Binder design against an alphaproteobacterial sigma-70 region 4 protein

The binder covers a helical surface of charged, polar and nonpolar side chains on an RNA polymerase sigma-70 region 4 domain-containing protein from Alphaproteobacteria.

Target sequence: MERINDPHIMDKLLATLEPREEQIVRLRIGGPEGEAQTQRTVASVVGLSPGSIGQIEAKAYRRMRWVMNNLGTDAAVLDALIAKRNADRAREEEVAASAAEAAAREQDQKRIDARHRDERRRAKARKRAWERQLRKAEEQHQALNDEAAYLAQRIIALEGRNRVIRMFLPRNSELERLRARARQCGIEIAQADAGIAKLRSSPPEGPDLAD

Starting minibinder, 76 residues: GLTPEEDRELLIEIVYILIDLIESGTSEDRLYEIGWERRQPLSLESKWSFQQIMPEIMDLHDDGDKDYESVIKKYV

Predicted starting complex, target first:
Amino acid sequence: MERINDPHIMDKLLATLEPREEQIVRLRIGGPEGEAQTQRTVASVVGLSPGSIGQIEAKAYRRMRWVMNNLGTDAAVLDALIAKRNADRAREEEVAASAAEAAAREQDQKRIDARHRDERRRAKARKRAWERQLRKAEEQHQALNDEAAYLAQRIIALEGRNRVIRMFLPRNSELERLRARARQCGIEIAQADAGIAKLRSSPPEGPDLAD
Amino acid sequence: GLTPEEDRELLIEIVYILIDLIESGTSEDRLYEIGWERRQPLSLESKWSFQQIMPEIMDLHDDGDKDYESVIKKYV
């Protein structure tokens, strides 16, 4: 009875609660700064259901009752209990902060590793694209040389036939077209040679730094 | 007096006695009385642990959770 009526002892008992529990019980019973609030009003303030407020209250009163019945309401004993709870909470917060730092470092390392894997993948893709370009250029170069060889044989055959009858025939438009295409093939071969040399001299840089 | 090891063992024994009473349907008022009687030989440190353990055990029982050992390990 005396313990319930002493506001200093009540304040110390409330301080033995978890912060959320303390907040809820203080709002429910009221004090110097405000009137007692309903479960519904407290629920709105703290973002819980009214039924949850009732359960938290009941558990908080049970905790306070165990404190009173086992340690008494001596102010010095309650102060020691509050100090021990505060020390335990500080230790728990330190452990949680240390764990959070470790988790953050692990996430940072995962991001770094993922970036390196992505860079390697992109480097491989660039190398494969360069190889495809070079192979395509070499295939086209070979096709131009094959065409040039065919045109050379065709021209020789037509020149050989015309040697006998050349004094009777004007220009041969097929021979002119073959000679024009042969000259164009020569130009295109030179361009392909230059393009292949350029490709071969500038392969993509590899990020294989961790070979 | 009790050695620190004997004190810890007694605390755990008392908690399990009260757990058995809780599961037998013993009233909350009666649990407080038995707790007050049984905890007398405990050190101050174990009395502090006892008053933290018992309300959590009762809360677990109300919630239908029988993992009382986790609560004991938390404080002992």
């Amino acid at each position: 009875m005396e313990r319930i009526n002493d506001p200093h002892i009540m304040d110390k008992l409330l301080a033995t609660l978890e912060p959320r529990e303390e907040q809820i019980v203080r709002l429910r019973i009221g004090g110097p700064e405000g009137e007692a609030q309903t479960q519904r009003t407290v629920a709105s303030v703290v973002g819980l259901s009214p039924g949850s407020i009732g359960q938290i209250e009941a558990k908080a009163y049970r905790r306070m009752r165990w404190v009173m019945n086992n340690l008494g309401t001596d102010a010095a004993v309650l102060d020691a209990l509050i100090a021990k709870r505060n020390a335990d909470r500080a230790r728990e917060e330190e452990v949680a902060a240390s764990a959070a730092e470790a988790a953050a470092r692990e996430q940072d390392q995962k991001r770094i590793d993922a970036r390196h894997r992505d860079e390697r993948r992109r480097a491989k893709a660039r190398k494969r694209a360069w190889e495809r370009q070079l192979r395509k250029a070499e295939e086209q170069h070979q096709a131009l040389n094959d065409e040039a060889a065919y045109l050379a044989q065709r021209i020789i055959a037509l020149e050989g036939r015309n040697r006998v009858i050349r004094m009777f025939l004007p220009r041969n438009s097929e021979l002119e077209r073959l000679r024009a295409r042969a000259r164009q093939c020569g130009i295109e071969i030179a361009q392909a040679d230059a393009g292949i040399a350029k490709l071969r001299s500038s392969p993509p840089e590899g990020p294989d730094l961790a070979d | 007096g009790l050695t620190p090891e004997e004190d810890r063992e007694l605390l755990i024994e008392i908690v399990y006695i009260l757990i058995d009473l809780i599961e037998s349907g013993t009233s909350e008022d009666r649990l407080y009385e038995i707790g007050w009687e049984r905890r007398q030989p405990l050190s101050l440190e174990s009395k502090w642990s006892f008053q933290q353990i018992m309300p959590e055990i009762m809360d677990l029982h109300d919630d239908g959770d029988k993992d009382y050992e986790s609560v004991i390990k938390k404080y002992v």

All structures and outcomes here are computed, not measured. Each round edits the baseline, the best design so far. Edited residues belong to the binder, and the residues they touch belong to the target.

Round 1. Asp62, on binder helix 3, forms a salt bridge with target Arg62. Is predicted binding preserved, improved or reduced following Asp62→Tyr? Result: Greatly reduced. The variant has no reliable bound position, probably because neutral, bulky tyrosine cannot replace the charge pair.

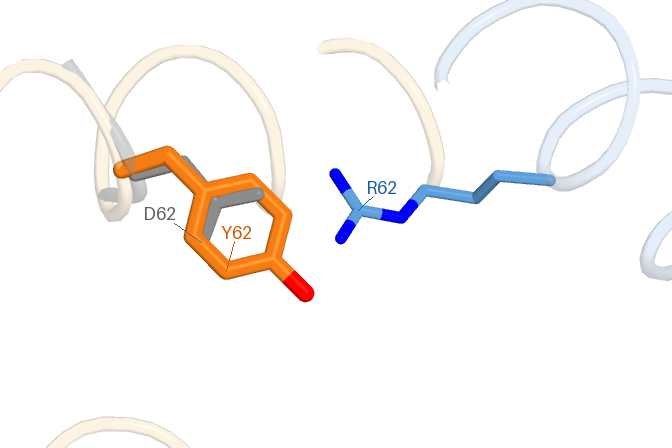
Asp62→Tyr overlaid on the baseline pose near target Arg62, with the old side chain gray, the new one orange and target residues blue. Here and below, any dashes link polar atoms that lie close in one sampled model; the text counts only contacts that most of the models share.

Round 2. Trp48, on helix 3, rests against target Leu71, Ala80 and Lys84. Should we expect Trp48→Gln to boost binding? Result: No, expect a steep decline. No convincing complex emerges, suggesting that polar glutamine suits this largely nonpolar patch poorly.

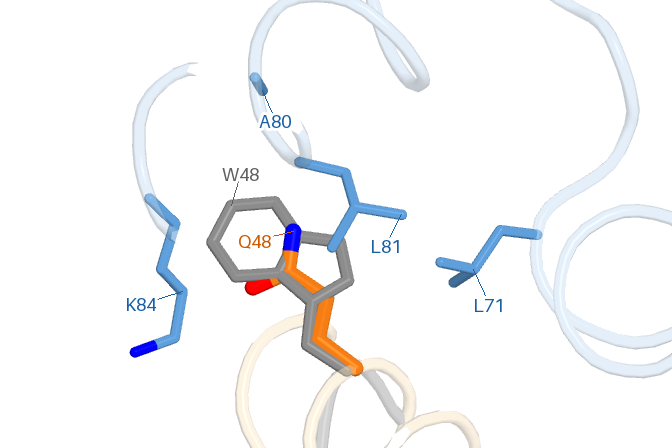
Trp48→Gln overlaid on the baseline pose, with target Leu71, Ala80, Leu81 and Lys84.

Round 3. Gln51, on helix 3, contacts target Leu71 and Leu81. Is the Gln51→Arg variant predicted to bind more tightly or more loosely than the baseline? Result: Far more loosely. Its placement becomes uncertain, plausibly because a long, charged side chain is hard to bury beside leucines.

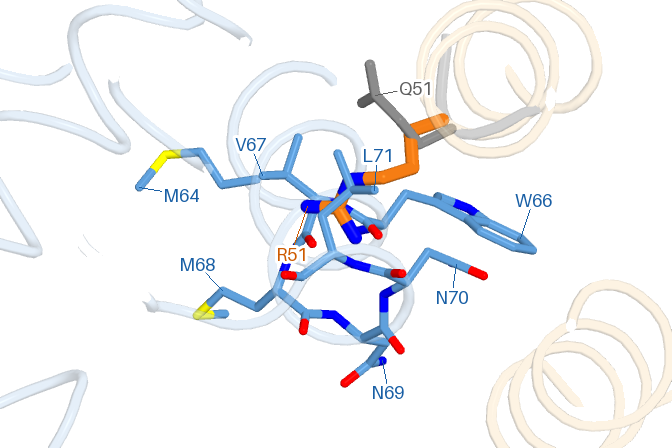
Gln51→Arg overlaid on the baseline pose, with target Trp66, Val67, Asn70 and Leu71.

Round 4. Does Gln51→Val, beside those same leucines, sacrifice predicted binding strength? Result: No, strength improves, and this becomes the baseline. Val51 nestles against target Trp66, Val67, Asn70 and Leu71, where a compact nonpolar group seems to fit. Target Asn70 gains a backbone hydrogen bond with binder Trp36 and loses a hydrogen bond with binder Arg39.

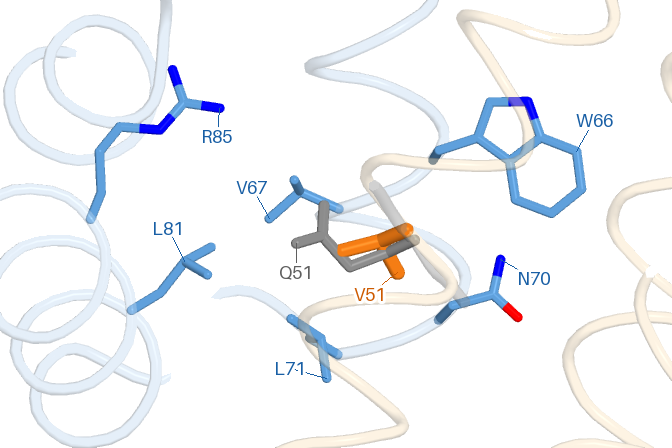
Gln51→Val with target Trp66, Val67, Asn70 and Leu71.

Round 5. Gly35, on helix 2, only grazes target Asn70. Does modelled binding survive Gly35→Leu intact? Result: No, it weakens sharply. No dependable binding arrangement remains. The helices may approach too closely here to admit leucine.

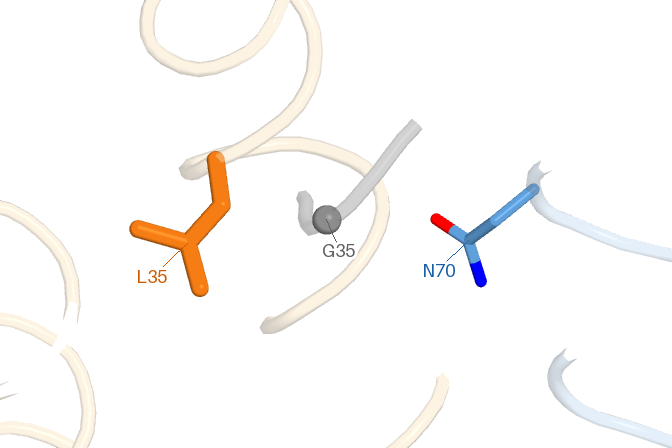
Gly35→Leu with target Asn70.

Round 6. Arg39, on helix 2, lies against target Asn70 and hydrogen-bonds to its backbone. Would Arg39→Ser be expected to raise or lower binding? Result: Raise it, and the edit is kept. Ser39 hydrogen-bonds to Asn70, and binder Lys47 reaches target Leu71, although binder Trp36 loses its backbone bond to Asn70. A smaller residue may ease crowding.

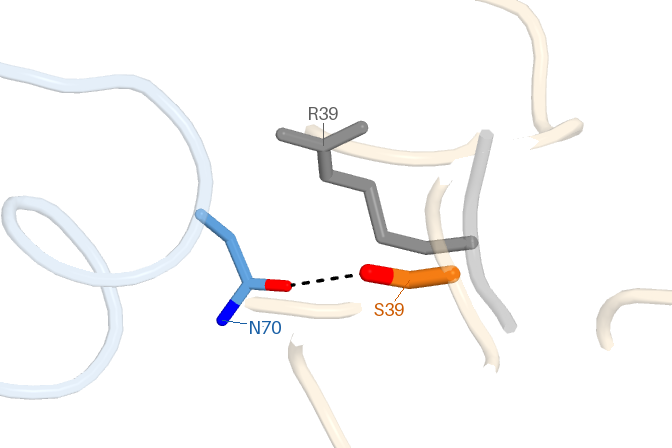
Arg39→Ser with target Asn70.

Round 7. Ser39 now hydrogen-bonds to target Asn70. Is predicted binding preserved, improved or reduced following Ser39→Thr? Result: Preserved, and serine stays. Threonine hardly meets Asn70, so that bond may be dispensable, or offset elsewhere: binder Leu31 meets target Trp66, and binder Glu28 and Tyr32 replace Asp29 in bonding to target Arg65.

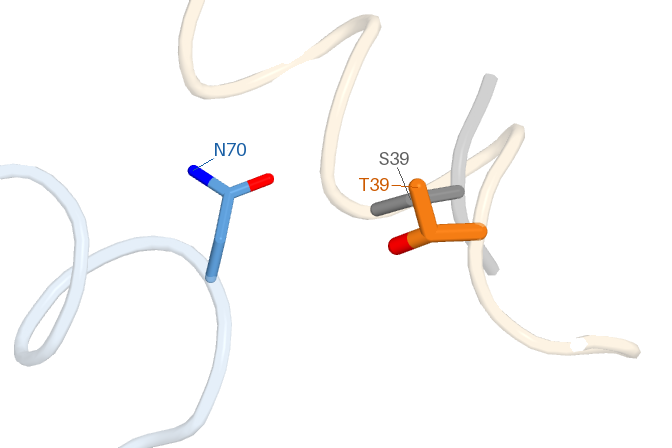
Ser39→Thr with target Asn70.

Round 8. Gln52, on helix 3, brushes target Arg63, Leu81, Lys84 and Arg85. Should we expect Gln52→Tyr to boost binding? Result: No, expect little change, and glutamine stays. Tyrosine leans on Leu81 and Arg85 and hydrogen-bonds to the backbone of target Thr16. Losses elsewhere, including binder Ser39's bond to target Asn70, may cancel the gains.

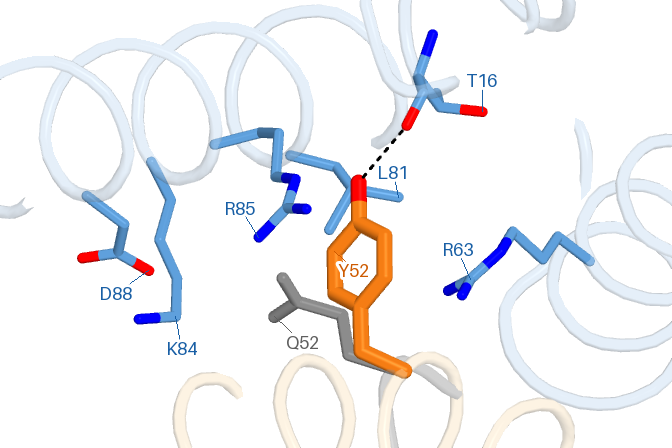
Gln52→Tyr with target Thr16, Leu81 and Arg85.

Round 9. Val51 sits among target Trp66, Val67, Asn70 and Leu71. Is the Val51→Met variant predicted to bind more tightly or more loosely? Result: Much more loosely. Methionine keeps these partners except Asn70, while binder Trp48 loses touch with Leu71. Nonpolar character alone appears insufficient, and as with arginine, length is a likely problem.

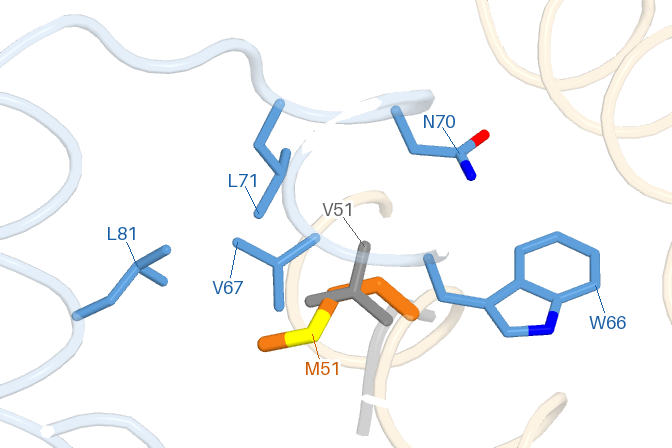
Val51→Met with target Trp66, Val67, Asn70 and Leu71.

Round 10. Trp48 now covers target Leu71, Ala80, Leu81 and Lys84. Does Trp48→Met sacrifice computed binding strength? Result: No, strength improves, giving a new baseline. Methionine covers the same residues, and its flexibility may let the binder settle better. Binder Leu31 meets target Trp66, and binder Glu28 and Tyr32 take over from Asp29 in bonding to target Arg65. Binder Ser39 loses its bond to Asn70, and binder Lys47 its contact with Leu71.

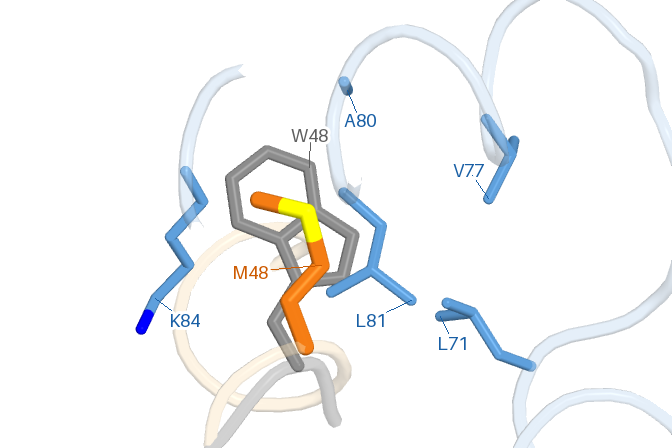
Trp48→Met with target Leu71, Ala80, Leu81 and Lys84.

Round 11. Pro55, on helix 3, presses against target Arg62, Arg63 and Trp66. Does predicted binding survive Pro55→Asp intact? Result: No, it weakens. Aspartate forms salt bridges with target Arg63 and Arg85 but gives up packing against Arg62 and Trp66. The new charge pairs apparently do not repay that loss.

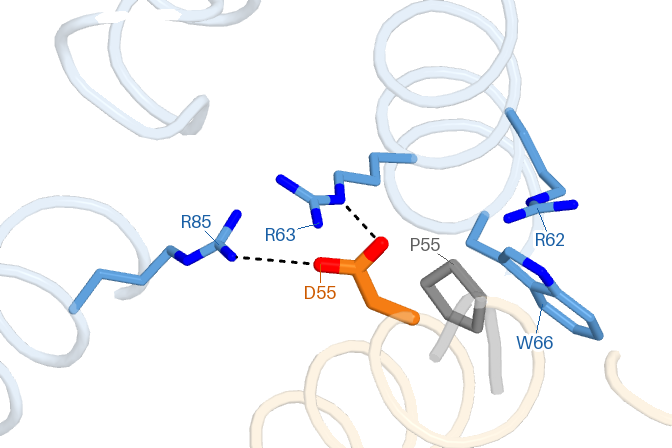
Pro55→Asp with target Arg62, Arg63, Trp66 and Arg85.

Round 12. Met48 touches target Leu71, Ala80, Leu81 and Lys84. Would Met48→Ile be expected to raise or lower binding? Result: Neither, so methionine stays. Isoleucine keeps the same partners, and binder Leu44 reaches target Val77. Either medium-sized nonpolar residue seems adequate.

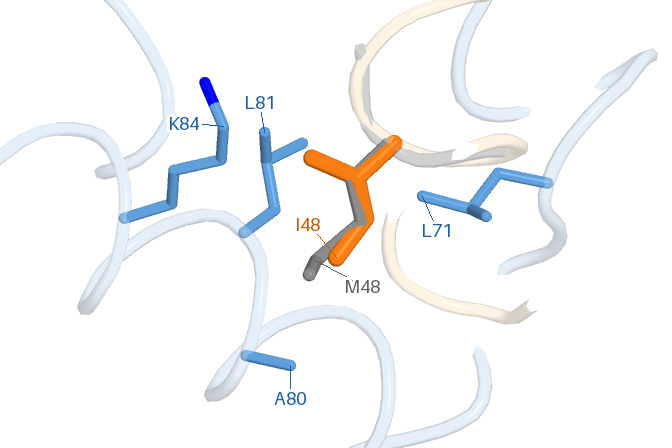
Met48→Ile with target Leu71, Ala80, Leu81 and Lys84.

Round 13. Tyr75, on helix 4, skims target Lys84, Arg85 and Asp88. Is modelled binding preserved, improved or reduced following Tyr75→His? Result: Preserved, leaving the baseline unchanged. Histidine makes no lasting contact, while binder Asp63 pairs with target Lys59. Position 75 appears peripheral.

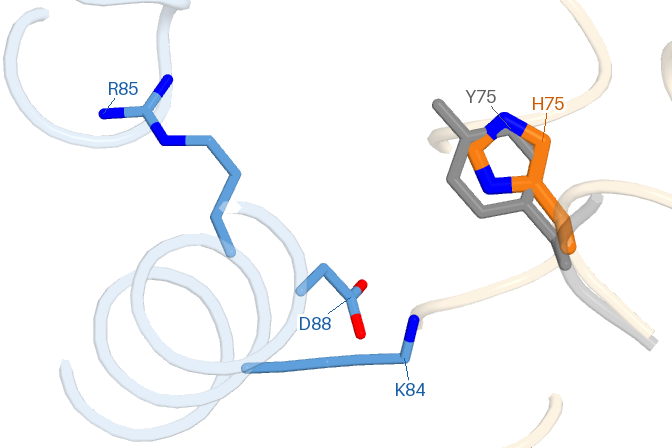
Tyr75→His with target Lys84, Arg85 and Asp88.

Round 14. Glu28, on helix 2, forms salt bridges with target Arg62 and Arg65. Should we expect Glu28→Asp to boost binding? Result: No, expect about the same, and glutamate stays. The shorter aspartate has no steady partner, suggesting that these bridges contribute little.

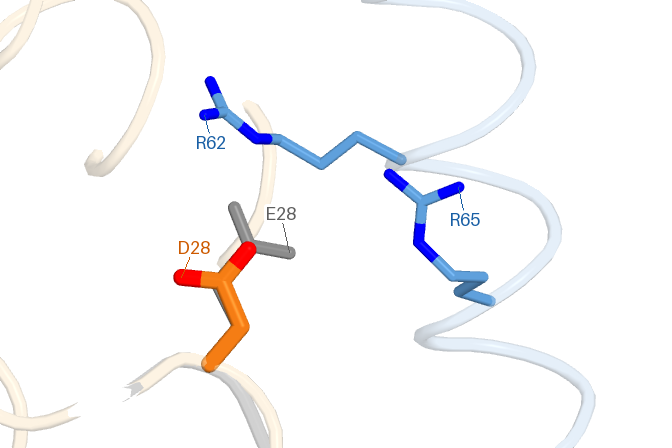
Glu28→Asp with target Arg62 and Arg65.

Round 15. Met54, on helix 3, lies against target Trp66. Is the Met54→Ile variant predicted to bind more tightly or more loosely? Result: Neither, and methionine stays. Isoleucine maintains the nonpolar contact, which probably suffices, while helix 2 reshuffles its contacts with target Arg65, Asn69 and Asn70.

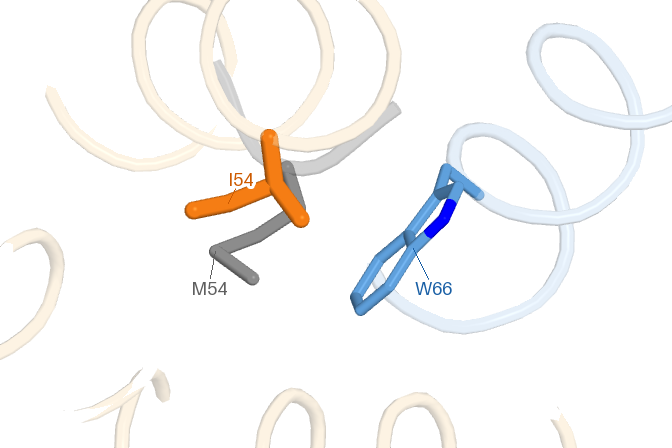
Met54→Ile with target Trp66.

Round 16. Tyr75 has only glancing contact with target Lys84, Arg85 and Asp88. Does Tyr75→Gln sacrifice predicted binding strength? Result: No, strength is preserved, and tyrosine stays. Glutamine hydrogen-bonds to Lys84, and binder Asp63 pairs with target Lys59. Competition from water may limit the value of such bonds at the rim.

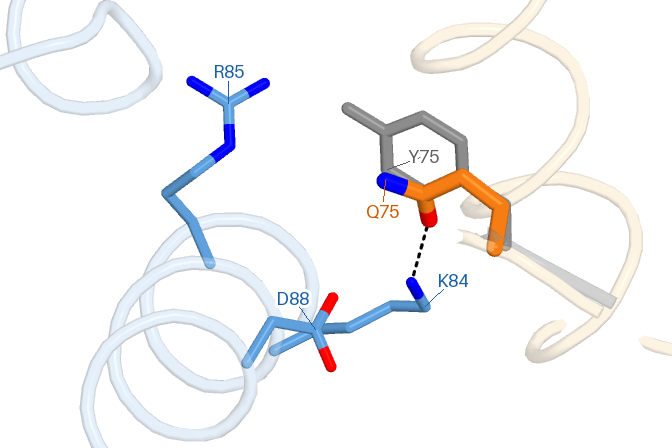
Tyr75→Gln with target Lys84, Arg85 and Asp88.

Round 17. Phe50, on helix 3, rests on target Trp66 and Asn70. Does computed binding survive Phe50→Leu intact? Result: Yes, essentially intact, though the edit is not kept. Leucine merely brushes Asn70, so the aromatic ring seems dispensable, perhaps because other binder residues still cover Trp66.

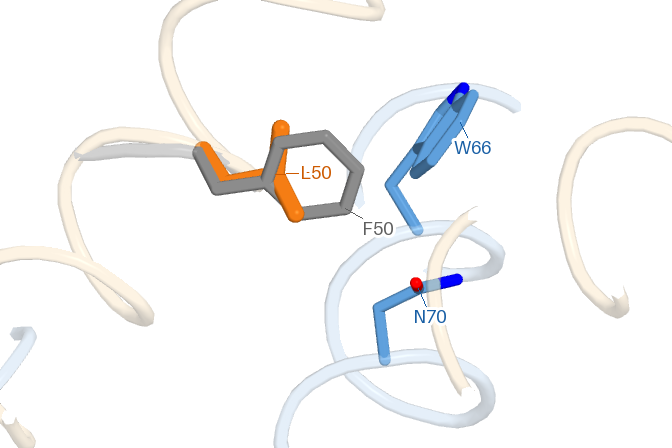
Phe50→Leu with target Trp66 and Asn70.

Round 18. Met48 spans target Leu71, Ala80, Leu81 and Lys84. Would Met48→Glu be expected to raise or lower binding? Result: Lower it, most likely. Glutamate retains Leu81 and Lys84 but loses Leu71 and Ala80. Like glutamine, it appears too polar for this patch, despite the nearby lysine.

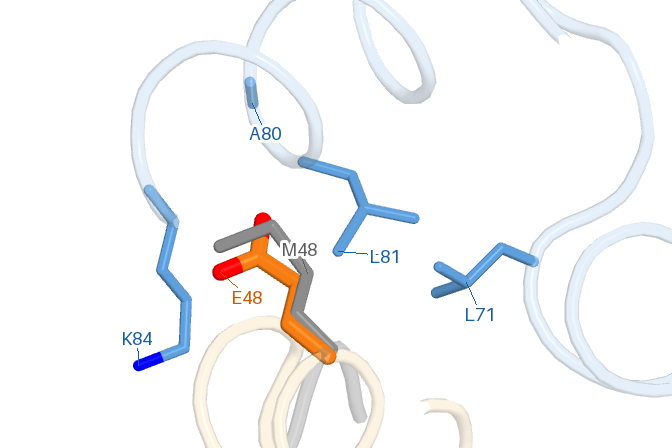
Met48→Glu with target Leu71, Ala80, Leu81 and Lys84.

The best design overall carries Arg39→Ser/Trp48→Met/Gln51→Val. It is predicted to bind far better than the start, and its interface is modelled with confidence.

Final sequence: GLTPEEDRELLIEIVYILIDLIESGTSEDRLYEIGWERSQPLSLESKMSFVQIMPEIMDLHDDGDKDYESVIKKYV

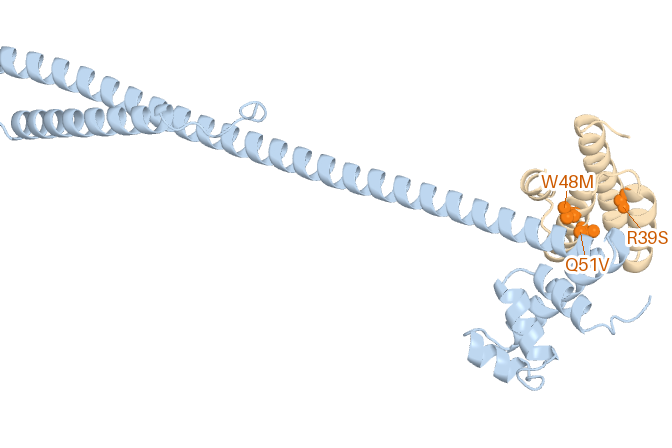
The final complex, with the target pale blue, the binder pale orange and the side chains that differ from the start as orange spheres.

Against this target, the predictions favor a closely fitted nonpolar face on binder helix 3. They prefer compact valine at position 51, methionine or isoleucine at 48, and proline over aspartate at 55, together covering the target from Trp66 and Leu71 to Leu81. They also favor keeping binder Asp62 opposite target Arg62, and small residues facing target Asn70: glycine at 35 and serine or threonine at 39. Binder positions 28, 50, 52, 54 and 75 tolerate the replacements tried without clear benefit. The predictions argue against polar or acidic residues at 48, long side chains at 51, bulk at 35, and trading contact with target Trp66 at position 55 for extra salt bridges.